Researcher: The target is esterase YqiA from Marinagarivorans: MPSILYLHGFLSSPESTKARVTKQWVASHYPSWQYYCPQLSSYPQAASQALTEFYQSIDEPPYVIGSSLGGFWAAWCVEQFGGKAVLVNPAVAPHTRFQHFVGQPLKSYYSEDTYTLREKDLSVLAECDFVQHTNPEAYWVMLQSGDETLDYRMALKRYQASNILLEEGGSHSFDGYEAHLPAIMDFFSKT

The starting minibinder is: MKFIEIDGGRVIFYFDGNELYYIYDGRRRSLEDLSRDDPTLASIYAEAIFGDDDFEEIIRRRLR

Modeller: All structures and binding outcomes here are computed predictions, with no experiment behind them.

Researcher: Round 1 is F15→N + E32→H + R61→L. Binder F15 rests on target E148, E32 on H100, and R61 on Y109 and Y110, hydrogen-bonding to the latter. What happens?

Modeller: The set is predicted to impair binding, so the starting design remains the template on which swaps are made. N15 adds a hydrogen bond to target E148's backbone and H32 keeps H100, but L61 loses Y110, which may be the cost.

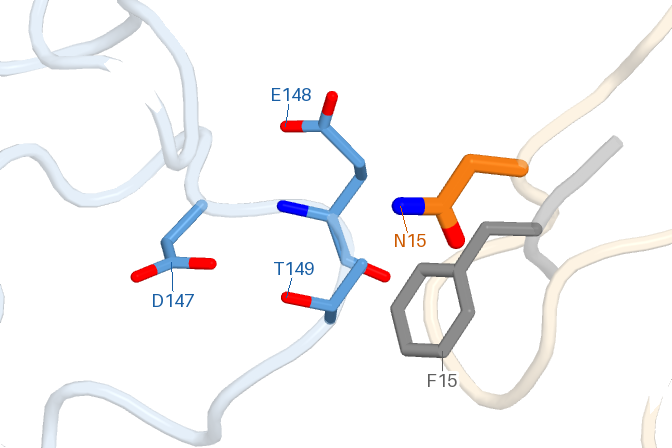
F15→N beside target D147, E148 and T149, with the old side chain gray, the new one orange and target residues blue. The close-ups each come from a single predicted structure, whose polar contacts are dashed; the text goes by what most predictions agree on, which may be fewer bonds.

Researcher: Round 2 is A46→E + F50→R + R61→K. A46 sits against target F10, F101 and L106, F50 nestles among F10, P94, R97, F98 and L150, and R61 holds the two tyrosines.

Modeller: Binding is predicted to be severely impaired, and the template stays. The variant cannot be placed reliably. Plausibly, burying charges on this largely hydrophobic surface is too costly.

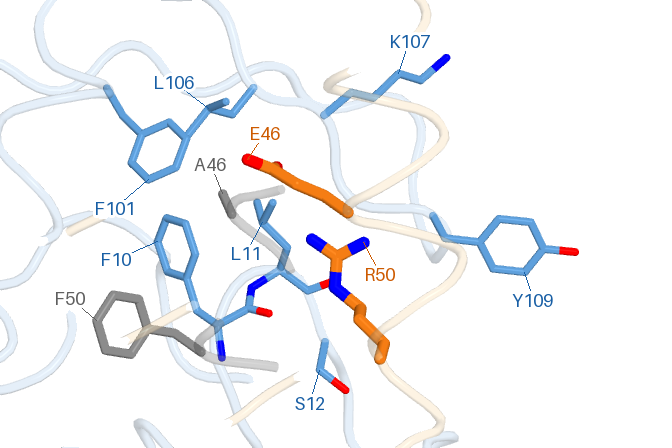
F50→R and A46→E, laid onto the template's pose, with target F10, F101 and L106.

Researcher: What about E47→Y + I49→W + D52→A in round 3? E47 touches target L11, I49 lies against R97 and F101, and D52 hydrogen-bonds to Y6, S12 and S16.

Modeller: They are predicted to impair binding greatly and are dropped. No trustworthy arrangement emerges. Alanine cannot make aspartate's side-chain hydrogen bonds, and tryptophan may be too bulky, but neither effect is isolated.

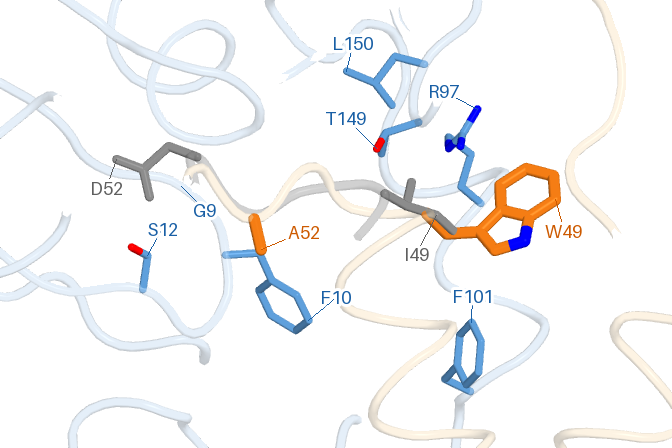
D52→A and I49→W with target G9, S12, R97 and F101.

Researcher: Round 4 pairs A42→I + I49→V in the binder's second helix. A42 only grazes target F101, Q104 and L106, while I49 leans on R97 and F101.

Modeller: Predicted binding is about the same, so neither is kept. I42 settles against the residues alanine grazed, while the shorter V49 trades R97 and F101 for target T149. Gain and loss may cancel.

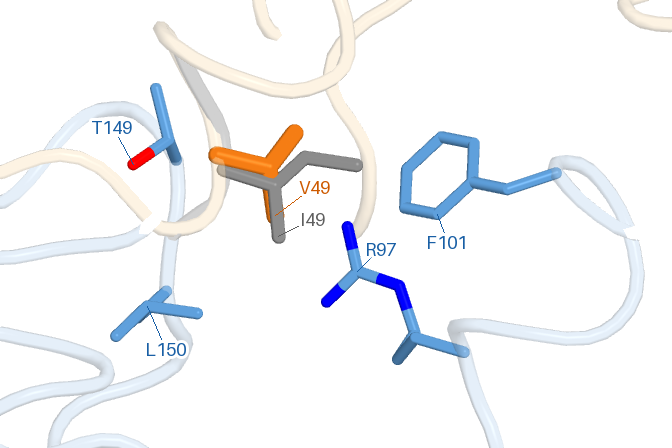
I49→V near target R97, F101 and T149.

Researcher: Round 5 is G17→D + N18→R + A48→T. Loop residues G17 and N18 have no lasting target contact, and A48's backbone hydrogen-bonds to target T149.

Modeller: This combination is predicted to improve binding and becomes the template. R18 stretches along target E148 through D151 and hydrogen-bonds to L150's backbone. D17 makes no steady contact, and T48 keeps the existing bond. A long, positive side chain probably suits that acidic loop, despite target R153 nearby, though the three swaps share the result.

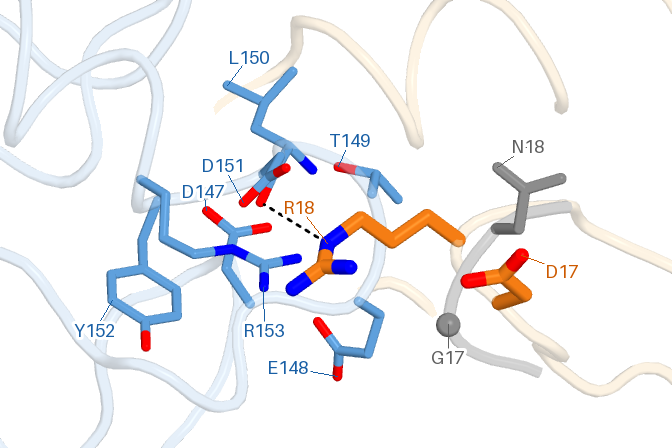
N18→R and G17→D with the target stretch from D147 to R153.

Researcher: How does round 6 fare, with A46→E + E47→G + R61→Y? A46 faces target F10, F101 and L106, E47 meets L11, and R61 meets Y109 and Y110.

Modeller: It is predicted to impair binding sharply and is discarded. Its placement is too uncertain to read contacts from. Glutamate again brings charge to a hydrophobic patch, and glycine may destabilize the helix.

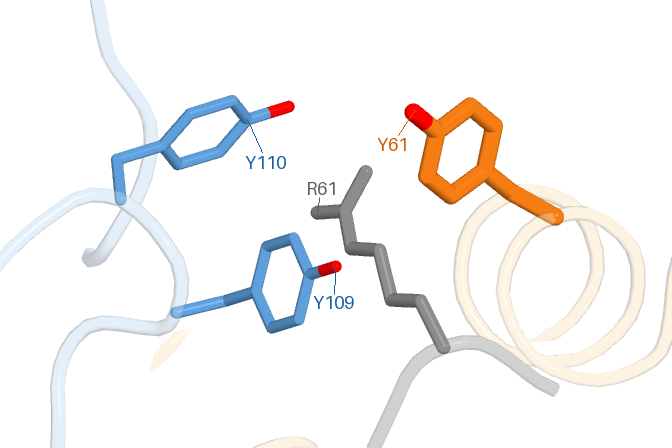
R61→Y, laid onto the template's pose, beside target Y109 and Y110.

Researcher: Round 7 is T48→Q + R61→V. T48 bonds through its backbone to target T149, and R61, in the third helix, lies across Y109 and Y110.

Modeller: The pair is predicted to impair binding heavily, leaving the template unchanged. There is no dependable model of the complex. Valine lacks arginine's reach and is a poor helix former, but glutamine could also be responsible.

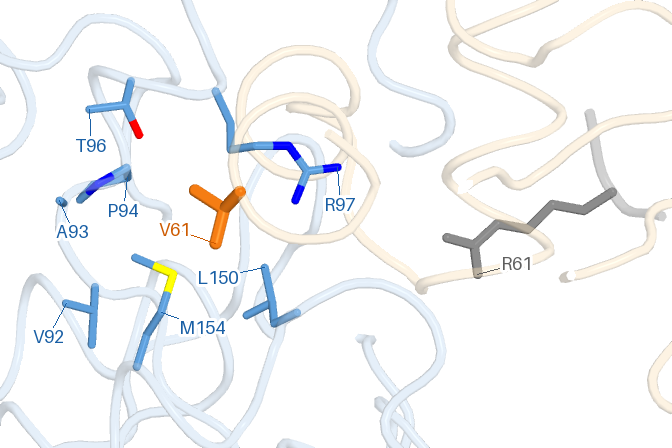
R61→V, laid onto the template's pose, with target P94, R97 and L150 drawn.

Researcher: And G8→D + E32→L in round 8? G8 is a loop residue without steady target contact, and E32, in the first helix, touches target H100.

Modeller: Predicted binding hardly moves, and the swaps are left behind. D8 stays off the target, while L32 retains both the packing and the backbone hydrogen bond with H100. That contact apparently needs no negative charge.

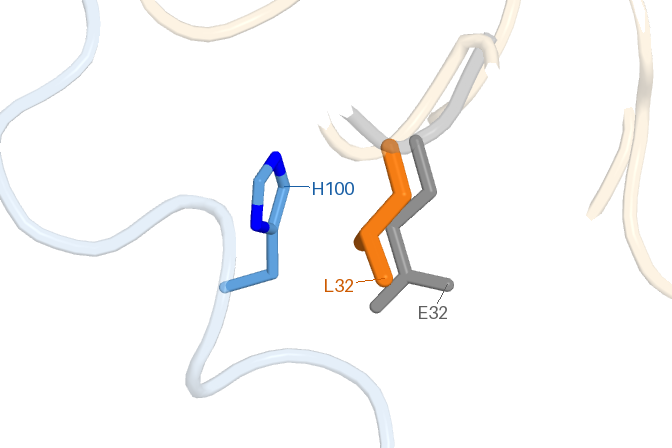
E32→L beside target H100.

Researcher: Round 9 brings R36→K + I49→L + R62→Y. R36 hydrogen-bonds to target H100, I49 touches R97 and F101, and R62 rests on Y109 and bonds to K107's backbone.

Modeller: Binding is predicted to stay much the same, so the template stands. L49 and Y62 preserve most of the old contacts. K36 lets go of target H100 and just brushes Q104, which suggests that bond is dispensable.

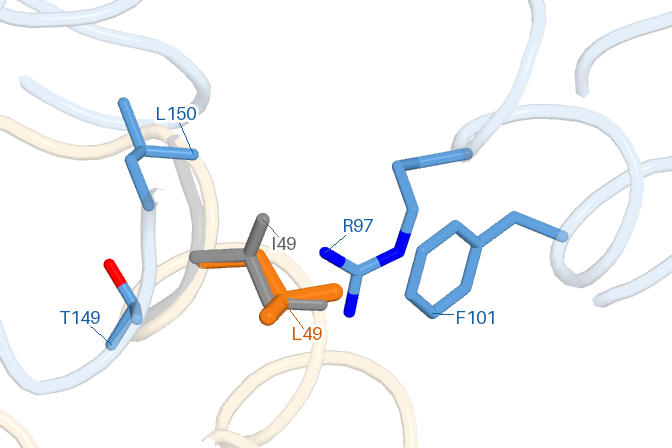
I49→L among target R97, F101, T149 and L150.

Researcher: Round 10 is Y24→E + I49→L. Y24, on the third strand, has no steady target contact. Besides touching target R97 and F101, I49 makes backbone hydrogen bonds to T149 and H172.

Modeller: Together they are predicted to improve binding, and both enter the template. E24 remains off the interface, and L49 keeps only F101 and T149. The contacts don't explain the gain, and since leucine also appeared in the neutral round 9, it cannot simply take the credit.

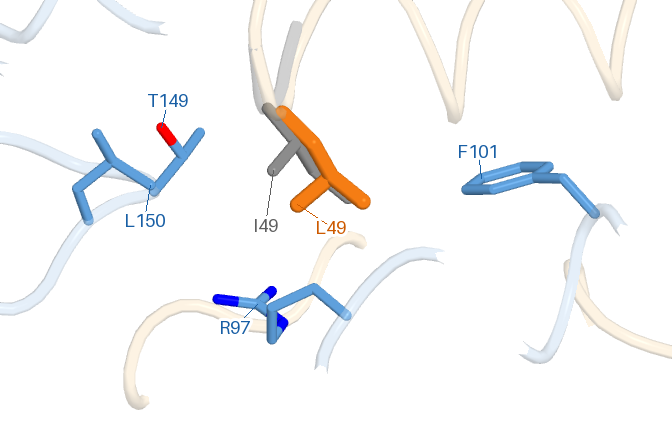
I49→L with target R97, F101 and T149.

Researcher: What follows from F15→E + E47→S + T48→F in round 11? F15 covers target E148 and T149, E47 touches L11, and T48's backbone bonds to T149.

Modeller: These are predicted to impair binding substantially and are not kept. E15 loses its hold on the target, perhaps repelled by E148. S47 shifts to target Y109, and F48 presses on E148 and T149 without the backbone bond. Binder D52 also loses its bond to target Y6, so the disturbance seems to spread.

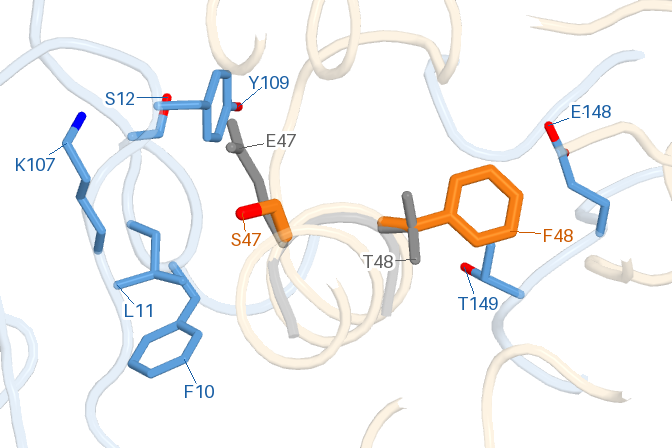
E47→S and T48→F with target L11, Y109, E148 and T149.

Researcher: Round 12 is Y21→F + E32→L. Strand residue Y21 makes no persistent target contact, and E32 rests on target H100.

Modeller: No real change in binding is predicted, and the template carries on. F21 stays clear of the target and L32 still meets H100, again suggesting that position 32 is tolerant.

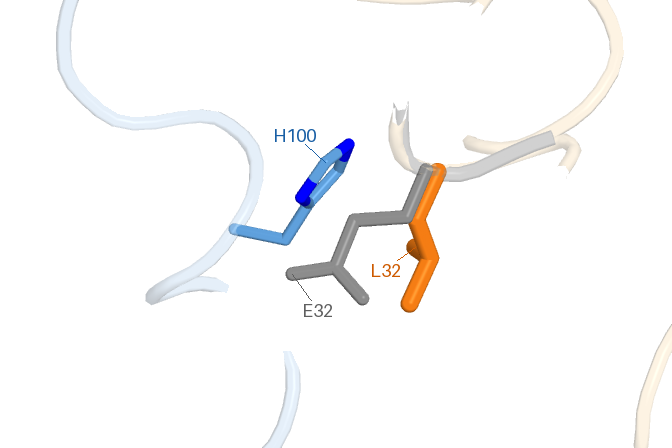
E32→L next to target H100.

Researcher: Round 13 combines R36→H + S43→Q + A46→F. R36 now only skims target H100 and Q104, S43 hydrogen-bonds to K107's backbone, and A46 fits against F10, F101 and L106.

Modeller: The trio is predicted to impair binding strongly and is set aside. All three gain contacts, with F46 reaching target F98 and L117. However, binder R18 comes away from target E148 and T149, and L49 loses its bond to T149. The larger side chains may wedge the binder off that loop, so more local contact need not mean a better fit.

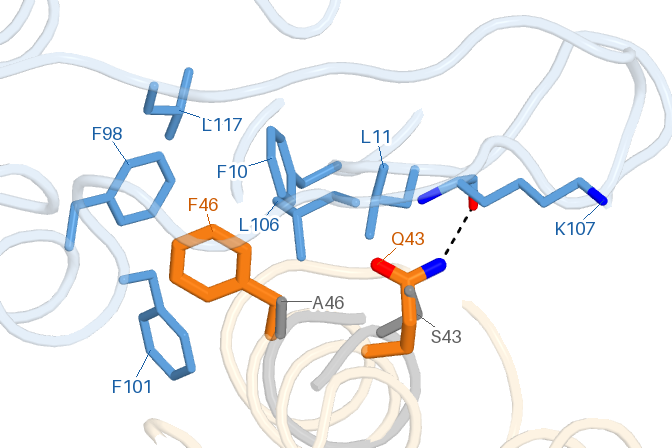
A46→F and S43→Q with target F10, F98, F101, L106, K107 and L117.

Researcher: Round 14 is Y22→K + R27→E + D33→E, on the third strand, fourth strand and first helix. None of the old residues steadily touches the target.

Modeller: These swaps are predicted to improve binding and join the template. The new residues also lack steady target contacts, and the only addition is binder D54 approaching the like-charged target E148, which explains no gain. An effect on the binder's own fold is possible.

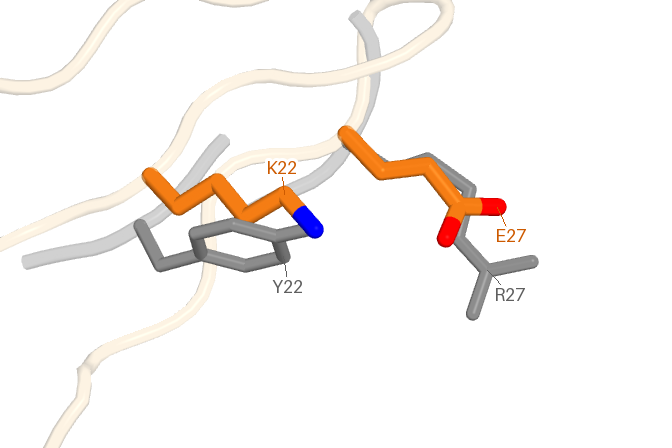
Y22→K and R27→E, with no target residue close enough to draw.

Researcher: Round 15 is R18→Y + E47→K + D52→E. R18 lines target E148 through D151, E47 touches L11, and D52 bonds to Y6, S12 and S16.

Modeller: That set is predicted to impair binding, so the template holds. Y18 bonds to target D151 instead of L150's backbone, and K47 adds Y109 and a bond to L11's backbone. E52 keeps the bonds you name but loses one to target G9's backbone, and binder K2 loses its salt bridge with target E148. The longer glutamate may displace the binder, though any of the swaps could contribute.

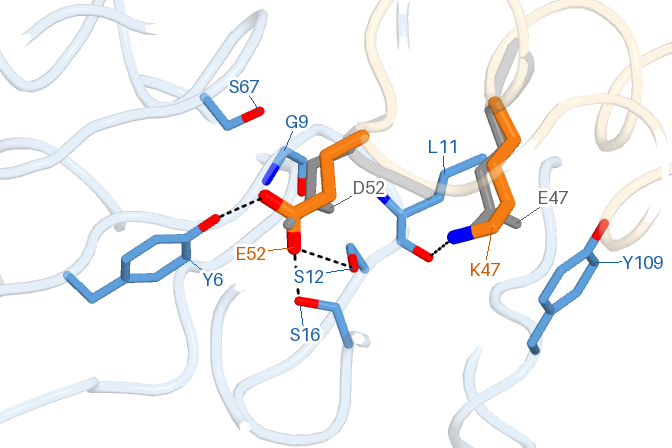
D52→E and E47→K with target Y6, G9, L11, S12, S16 and Y109.

Researcher: Which design comes out best overall?

Modeller: The round 14 template, predicted to bind far better than the start, with a confidently modelled interface. It carries G17→D + N18→R + Y22→K + Y24→E + R27→E + D33→E + A48→T + I49→L.

Its sequence is: MKFIEIDGGRVIFYFDDRELYKIEDGERRSLEELSRDDPTLASIYAETLFGDDDFEEIIRRRLR

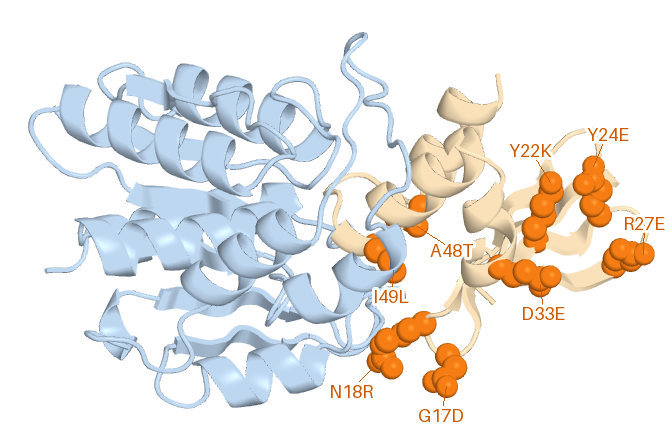
The whole final complex, with the target pale blue, the binder pale orange and side chains that differ from the start as orange spheres.

Researcher: What does this target want from a binder?

Modeller: The predictions favor an interface built on the binder's second helix and following loop. Aromatic F50 fills the hydrophobic pocket around target F10 and F98, small A46 and aliphatic L49 fit against F101, and short, acidic D52 bonds to Y6, S12 and S16. On one flank, binder K2, F15 and R18 offer positive charge and packing to the target's acidic E148 loop. On the other, binder R61 reaches target Y109 and Y110.

Swaps always came in groups, so individual preferences are inferences. Binder position 32 looks tolerant, and positions away from the interface can matter. The predictions disfavor charge or bulk at 46, charge at 50, large residues at 48, and sets that replace F15, E47, D52 or R61.